Editing a minibinder against bacterial phosphoglycolate phosphatase

The site on bacterial phosphoglycolate phosphatase poses a problem of mixed chemistry. Its largely helical surface sets hydrophobic side chains among charged ones, several of them acidic. A binder has to cover the former while leaving the latter in contact with water or a polar partner.

Target sequence: MFMQDINTFLFDLDGTLVDSVPDLAKALNLMLSDYNLPTYEEAKVRHWVGNGARVLVERGLSGNTKINHAFNQVEVDIALDKFLFCYRTLETKSTVLYDGVAATLKTLKAHGCTLALVTNKPSEFIEPILTSFSLLPLFSITIGGDTLLEKKPSPLPLMHACEKLGVLPSECVMVGDSKNDILAAKAANIKSIGLTYGYNYGESIATYQPDWVFDSFSDILSLRA

Starting binder, 63 residues: MTREEIKELMKEMFKILNGGNASDASLEFMQRQLASNPSDEELIRIFKILLKKLFEKFKEEQQ

Structure prediction before any mutation:
């Protein structure tokens, strides 16, 4: 009978659909500068993205991927608020779509596939970004890092998406660029695609053994060929 | 209440959250936030953060 029938694609946002690091780094450095702390080049900040805004702020306060700052939780909360304010005011104007993303998403929809967005990014930023690229109508559901009690690598957001869409995990694939995406998918019994061009903390995405590894976003169409 | 009175209250809330004694680095952090001439909206956001944390702290102590 059918060997595989993937009809639902769950996507990460940052590092998968959009390169948001220019704006994230600007916001982080504005916050750090306001605290008279060292700022960092975009290339370094790029390795810190993917675990949500709070983790990004803590890495910035630490100056490296390993969190070792001396700030307490209250101080981190205040720093996070400042970061989000700065990021909000930048209006993601330096955020760009990766090559082939728009055309590939439209092709998947034309093939009758269901698309969902599952990101650790705060939900308030999802619709403005997708709208700026005319992509919002393509997504049946969007889940942000603060939409549920848990975020990736917890399976909860992926399982929630499946439940709301009325689909089985076996009908879905999680498409992402970081270990958080692959680990969440494995925990939810959902197949995964790892993209090599995004942010995975300086490690190869293949290390986490996704079901497929692609160098280009458009390669995901091979699952529907 | 004046803005300066609100800022002083926020410093006291911050000290309580740090066990009654904040390190010199922690006090400088809070002082810098309040001295930057933040907007009323920013002060309200920080105040809400401090209140939420105080409530959580007292709730945990009521076990």
């Amino acid at each position: 009978m059918f060997m595989q029938d993937i009809n639902t694609f769950l996507f990460d946002l940052d590092g998968t659909l959009v390169d948001s690091v220019p704006d994230l780094a600007k916001a982080l450095n504005l916050m750090l500068s306001d605290y008279n702390l060292p700022t960092y080049e975009e290339a370094k900040v790029r390795h810190w993205v993917g675990n949500g805004a709070r983790v990004l702020v803590e890495r910035g306060l630490s100056g490296n991927t390993k969190i070792n700052h001396a700030f307490n939780q209250v101080e981190v909360d205040i720093a996070l608020d400042k970061f989000l304010f700065c990021y909000r005011t930048l209006e993601t104007k330096s955020t760009v779509l990766y090559d082939g993303v728009a055309a590939t998403l439209k092709t998947l929809k034309a093939h009758g596939c269901t698309l969902a967005l599952v990101t650790n990014k705060p939900s308030e930023f999802i619709e403005p970004i997708l709208t700026s690229f005319s992509l919002l109508p393509l997504f049946s559901i969007t889940i942000g890092g603060d939409t549920l009690l848990e975020k990736k690598p917890s399976p909860l957001p992926l399982m929630h998406a499946c439940e709301k869409l009325g689909v089985l995990p076996s009908e879905c694939v999680m498409v992402g660029d970081s270990k958080n995406d692959i680990l969440a998918a494995k925990a939810a019994n959902i197949k995964s695609i790892g993209l090599t061009y995004g942010y995975n903390y300086g490690e190869s995405i293949a290390t986490y053994q996704p079901d497929w590894v692609f160098d280009s976003f458009s390669d995901i169409l091979s699952l529907r060929a | 209440m004046t803005r300066e009175e609100i800022k002083e209250l926020m410093k006291e809330m911050f000290k309580i959250l740090n066990g009654g004694n904040a390190s010199d680095a922690s006090l400088e952090f809070m002082q810098r936030q309040l001295a930057s001439n933040p907007s009323d909206e920013e002060l309200i956001r920080i105040f809400k953060i401090l209140l939420k944390k105080l409530f959580e702290k007292f709730k945990e102590e009521q076990q």

All complexes described here are computed models, and every binding outcome is a prediction drawn from them, not a measurement.

The target offers Y35, F71, V74 and I78 as nonpolar surface, bordered by E75, D77, D81 and K82. The starting binder meets it with three helices, which contribute F14, L17 and N18 (helix 1), S26, F29 and Q33 (helix 2), and E42, R45, I46, I49 and K53 (helix 3). Each mutant is built on, and compared with, the best design so far, called the parent. Edited residues always belong to the binder.

The first mutant carries R32N in helix 2, where the arginine only grazes target D34, Y35 and N36. Our model suggests that the edit has little effect on recognition of the target, and the parent stays. The asparagine makes no lasting contact, so the arginine's long reach and charge appear dispensable.

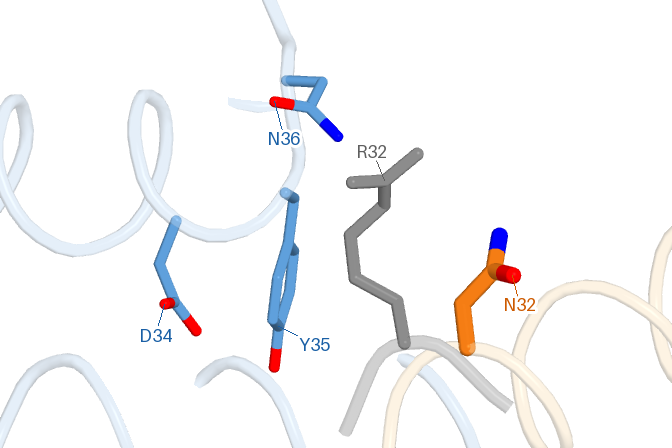
R32N beside target D34, Y35 and N36, with the old side chain gray, the new one orange and target residues blue. Only one of the repeated predictions is pictured each time, with dashes for its possible hydrogen bonds; the text follows the consensus of the predictions, so the two can differ.

In F14K+L17V+N18S+L50F, the original F14 rests on target V74 and E75, L17 rests on V74, N18 hydrogen-bonds to target N72, and L50 in helix 3 brushes V74 and I78. The combination likely disfavors complex formation strongly and is dropped. The mutant cannot be placed reliably on the target. Lost hydrophobic cover over V74 is a possible cause, although no edit is isolated.

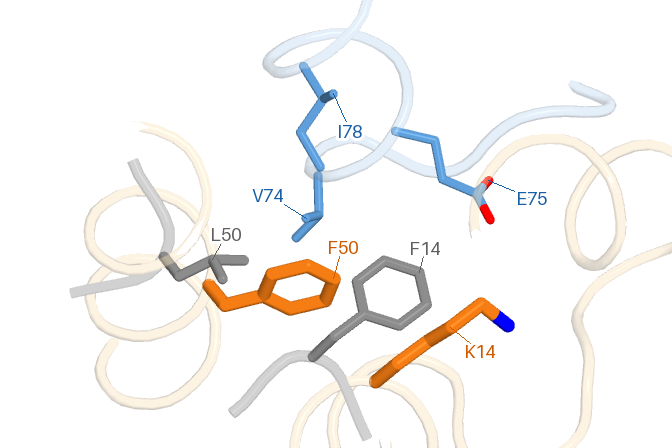
F14K and L50F with target V74, E75 and I78.

N18D+R32Y+R45K+I49V alters all three helices. Binder N18 bonds to target N72, and R32 skirts the edge of the site. R45 lies against target D81 and F85, forming a salt bridge with D81, while I49 covers D77, I78 and D81. The set is predicted to weaken binding greatly and is discarded. No dependable binding mode emerges. An added carboxylate near an acidic surface and a shorter side chain over I78 could both contribute.

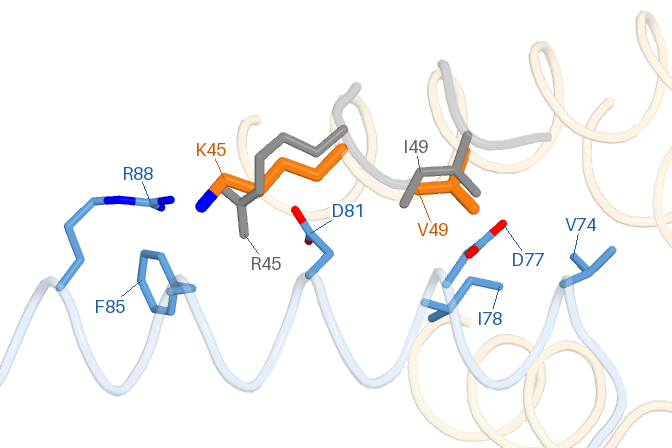
R45K and I49V, overlaid on the parent's pose, with target D77, I78, D81 and F85.

E61D shortens a glutamate near the end of helix 3 that has no stable contact with the target. With it in place, the binder is expected roughly to match the parent, which is retained. The aspartate also stays clear of the target, consistent with a position outside the interface.

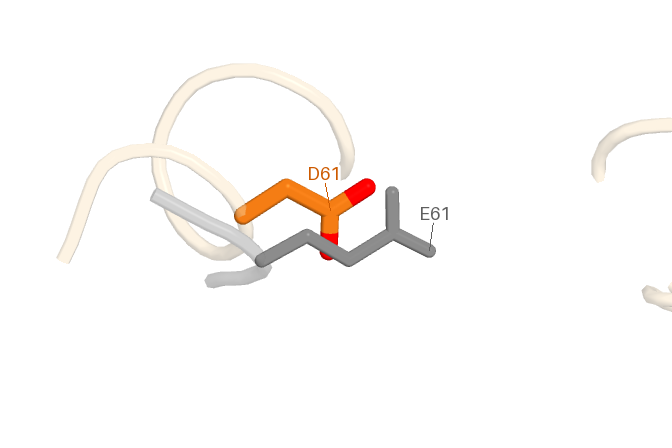
E61D, with no target residue near enough to be drawn.

F14R+F29Y+R32W+I46W replaces F14, which lies on target V74 and E75, the peripheral R32, and I46, which touches target I78. It also changes F29, which nestles among target Y35, F71, E75 and I78. Our model suggests that these edits severely hinder recognition, and none is kept. The binder's placement becomes uncertain, perhaps because extra bulk and polarity arrive together over the hydrophobic patch.

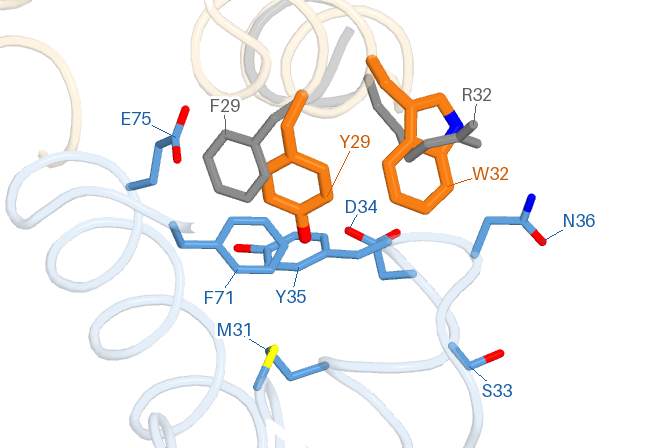
F29Y and R32W, overlaid on the parent's pose, with target Y35, N36, F71 and E75.

In K15I+N18Y+R32N+K53Y, the original K15 has no regular target partner, N18 bonds to target N72, and R32 makes only glancing contact. K53 lies along target V74 and pairs with D77. The combination likely favors complex formation, and it becomes the parent.

Binder Y18 now hydrogen-bonds to target E75. Y53 lies across target Q73, V74 and D77 and hydrogen-bonds to D77 and the Q73 backbone, while the neighboring binder K52 takes up the salt bridge to D77. I15 stays off the target, N32 brushes Y35, and binder F14 and L17 give up their earlier close contacts. Tyrosine plausibly suits this mixed surface because its ring covers nonpolar atoms while its hydroxyl can donate to a carboxylate, but the gain belongs to the whole set.

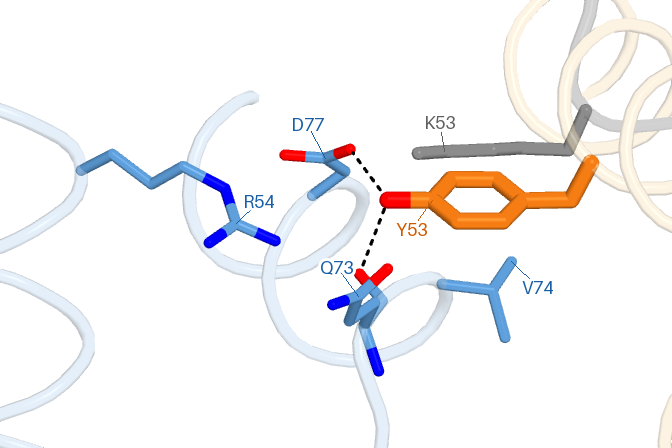
K53Y with target R54, Q73, V74 and D77.

In S26A+Q33N+R45H+I46S, the parent's S26 hydrogen-bonds to target E75, Q33 bonds to Y35 and touches I78, R45 pairs with D81, and I46 rests on I78. The edits are predicted to weaken binding sharply and are not adopted. The model finds no convincing complex. Every replacement is smaller, so several contacts may fail at once.

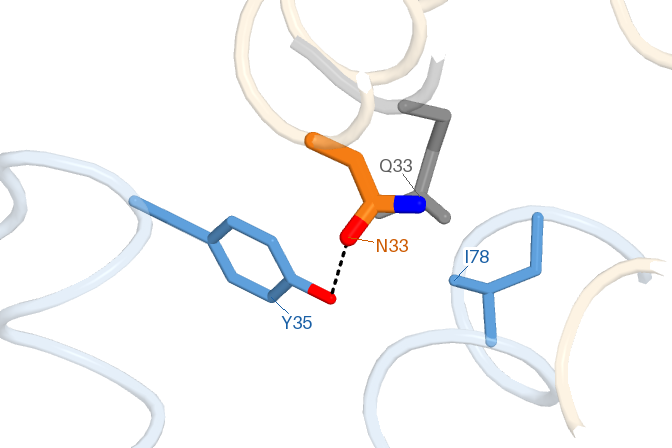
Q33N with target Y35 and I78.

I46T changes the helix 3 isoleucine that rests on target I78. With this edit, the binder is predicted to outperform the parent and replaces it. T46 still touches I78, and binder A25 gains contact with target F71. Threonine keeps the branched shape with less bulk, which may let the helices settle closer, though the contacts do not establish this.

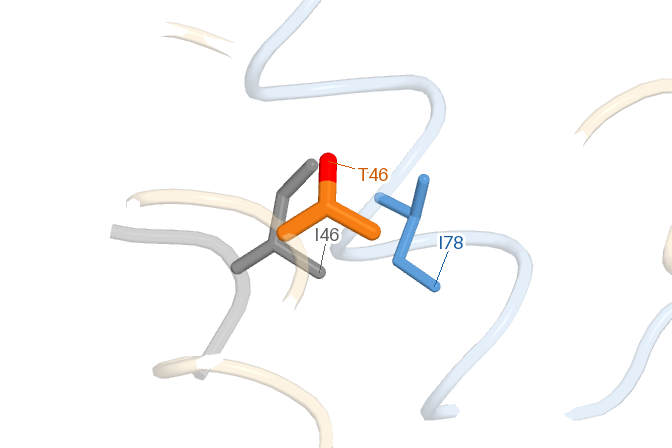
I46T with target I78.

I49M acts one turn further along helix 3, where the isoleucine covers target D77, I78 and D81. Our model suggests that it markedly hinders recognition, so I49 stays. Methionine touches the same residues, leaving the loss unexplained by contacts. The particular shape of isoleucine may matter more than hydrophobicity alone.

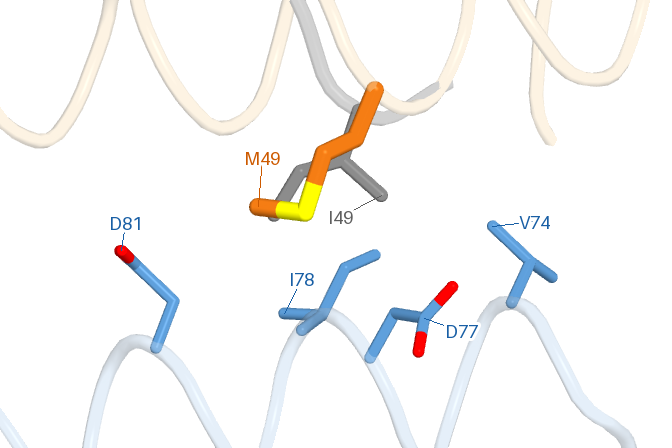
I49M with target V74, D77, I78 and D81.

S26A+N32E+E42K+K52H edits polar positions. Binder S26 bonds to target E75, and N32 in this parent lies against Y35, bonding to its backbone and to N36. E42 forms a salt bridge with target K82 but also sits near the like-charged D34, while K52 only brushes D77. The set likely disfavors complex formation heavily and is rejected. No trustworthy arrangement is found. Removing the serine hydroxyl and placing a lysine opposite K82 are both plausible costs.

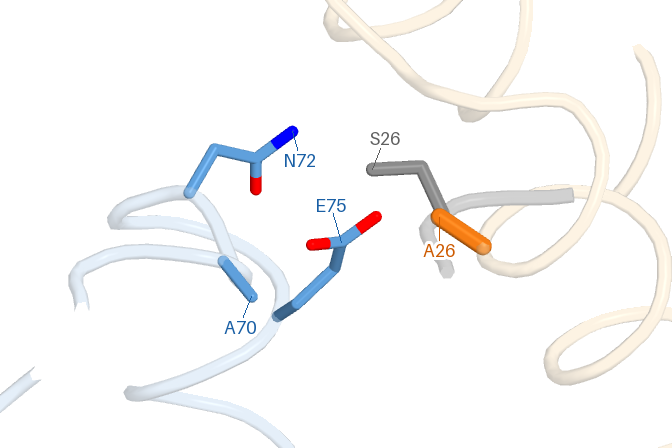
S26A, overlaid on the parent's pose, with target A70, N72 and E75.

In L17M+A25M+S26I+E42Q, the parent's L17 lightly touches target V74, A25 sits against F71, S26 bonds to E75, and E42 pairs with K82. Predicted binding weakens greatly, and the parent stands. The mutant's position on the target is unresolved. Larger side chains may crowd F71, and both the E75 bond and the K82 charge pair lose their binder partners.

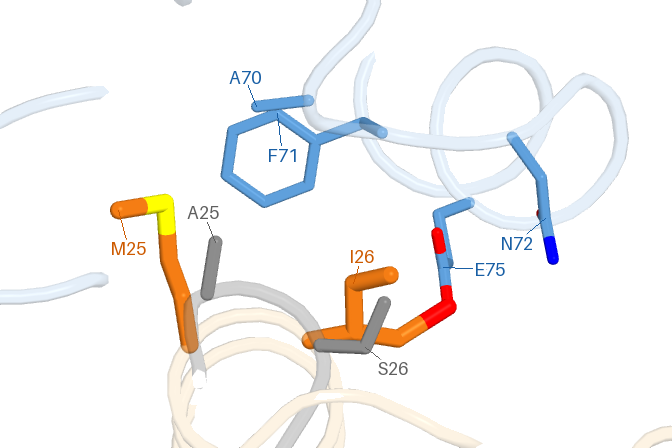
A25M and S26I with target A70, F71, N72 and E75.

F29D replaces the helix 2 ring seated among target Y35, F71, E75 and I78. With it in place, the binder is expected to fall far short of the parent, and F29 is kept. No credible complex forms in the model. Aspartate probably fails both by leaving hydrophobic surface uncovered and by bringing negative charge near E75.

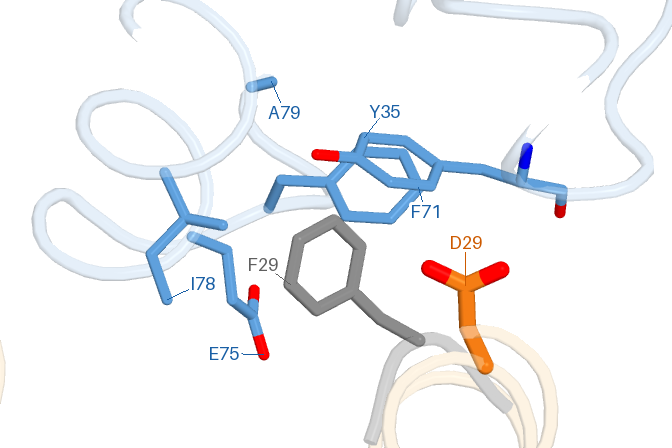
F29D, overlaid on the parent's pose, with target Y35, F71, E75, I78 and A79.

L17I+N32P+E42R+Y53V changes L17 at the edge of target V74, N32 bonded to Y35 and N36, E42 paired with K82, and Y53 spread over Q73, V74 and D77. Our model suggests that the combination greatly hinders recognition, and it is set aside. The binder has no well-defined placement. Proline may distort helix 2, arginine may repel K82, and valine cannot reproduce the tyrosine's hydrogen bonds, but these effects cannot be separated.

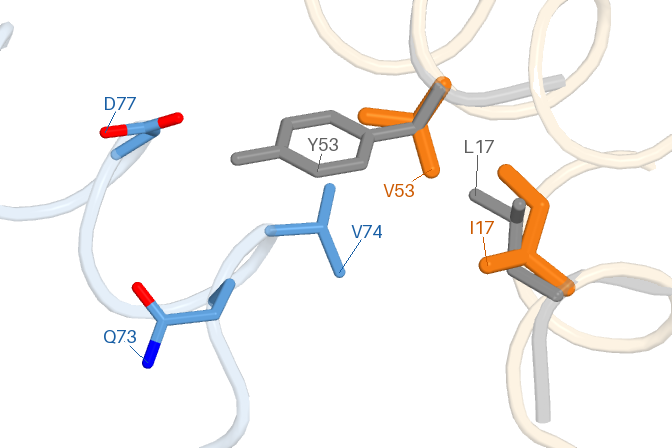
Y53V and L17I, overlaid on the parent's pose, with target Q73, V74 and D77.

F29I puts an aliphatic side chain in place of the ring that contacts target Y35, F71, E75 and I78. It likely disfavors complex formation by a wide margin and is not retained. I29 keeps those neighbors, reaches target L61 and adds a backbone hydrogen bond to E75. However, binder Y18 loses its bond to E75 and shifts toward N72 and V74, while F14 moves from I78 to E75. Together with F29D, this suggests that the flat ring seats the binder in a way that hydrophobicity alone does not.

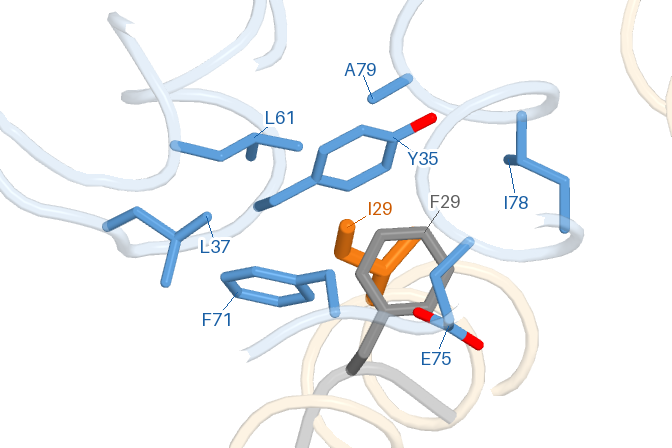
F29I with target Y35, L61, F71, E75 and I78.

S26Q lengthens the helix 2 residue that hydrogen-bonds to target E75. The edit is predicted to strengthen binding and is carried into the parent. Q26 maintains the bond, and binder F29 now also reaches target A79. The longer, flexible donor may satisfy E75 while letting the ring sit deeper.

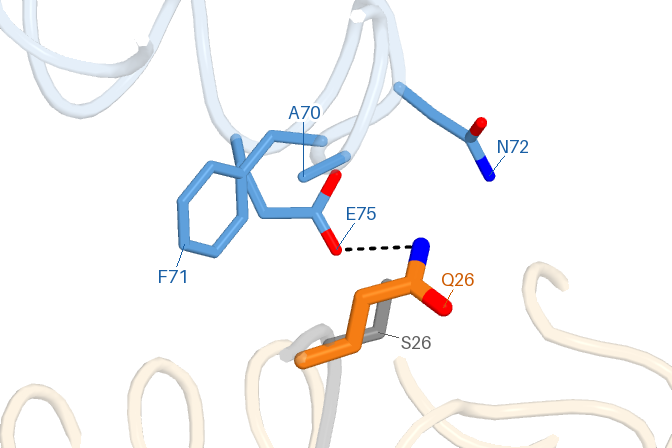
S26Q with target A70, F71, N72 and E75.

Q33K adds a charge where glutamine lies against target Y35 and hydrogen-bonds to it. With the lysine, the binder is expected to underperform the parent, so Q33 remains. K33 preserves the Y35 contacts and touches I78, but binder Q26 loses its bond to E75, A25 leaves F71, and F14 slips from I78 to E75. The cost appears to come from a shift across the wider interface.

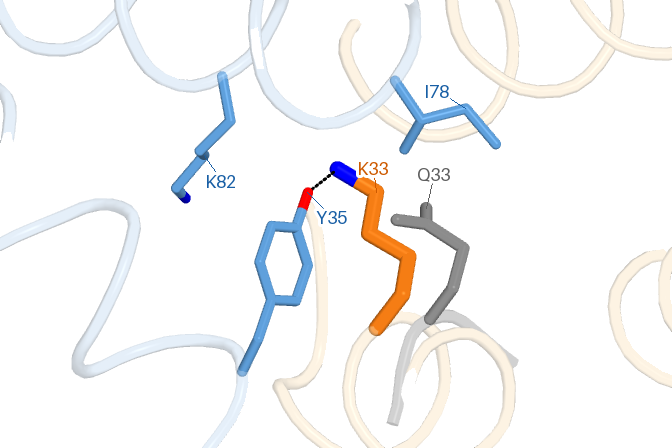
Q33K with target Y35, I78 and K82.

Q26N removes one methylene from the amide side chain that bonds to target E75. Our model suggests that it strongly hinders recognition, and Q26 is kept. N26 still bonds to E75 and also presses against it, while binder L50 loses contact with target I78. Length alone is an unlikely explanation, since the shorter serine serves in earlier parents. The amide may instead be held at an awkward geometry.

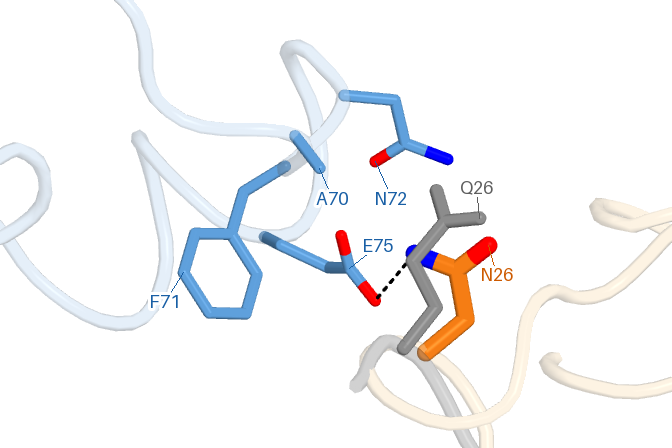
Q26N with target A70, F71, N72 and E75.

In E28Y+Q33W+R45K+Y53W, the parent's E28 skims target N36, Q33 bonds to Y35, R45 pairs with D81, and Y53 covers Q73, V74 and D77 while bonding to D77. The combination likely disfavors complex formation strongly and is dropped. No reliable binding mode results. The tryptophans may be too large for these positions, although neither is tested alone.

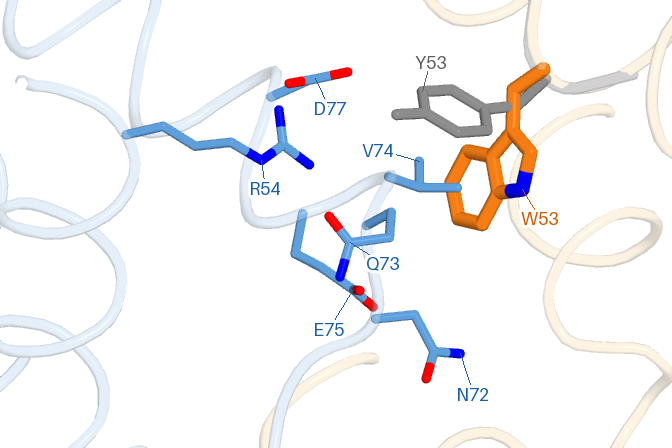
Y53W, overlaid on the parent's pose, with target Q73, V74, E75 and D77.

The best design overall carries K15I+N18Y+S26Q+R32N+I46T+K53Y. It is predicted to bind far better than the starting binder, and its interface is modeled with confidence.

Final binder sequence: MTREEIKELMKEMFIILYGGNASDAQLEFMQNQLASNPSDEELIRTFKILLKYLFEKFKEEQQ

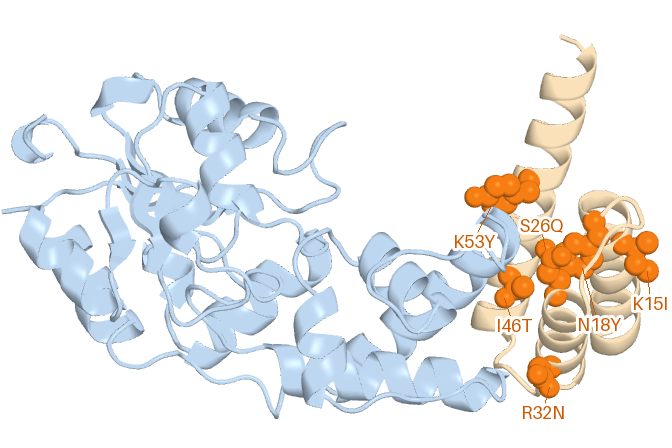
The final complex, with the target pale blue, the binder pale orange and side chains that differ from the start as orange spheres.

The predictions favor a closely fitted hydrophobic center on the binder. Position 29 calls for phenylalanine among target Y35, F71, I78 and A79, position 49 for isoleucine against D77 and I78, and position 46 for the compact threonine beside I78. Binder F14, L17, A25 and L50 complete the cover over target F71, V74 and I78.

Around that center, the models favor neutral hydrogen-bonding groups on the binder: Q26 and Y18 for target E75, Y53 for D77, and N32 and Q33 for Y35 and N36. Salt bridges join binder K52 to target D77, R45 to D81 and E42 to K82. The single edits support the choices at 26, 29, 33, 46 and 49 most directly, while the tyrosines and salt bridges rest on combined edits and modeled contacts.

The predictions argue against aspartate or isoleucine at binder position 29, methionine at 49, asparagine at 26 and lysine at 33, and more tentatively against large rings at 33 or 46 and a positive charge facing target K82. Several of these edits keep the local contacts yet lower predicted binding, so a side chain is best judged by how the whole binder sits around it.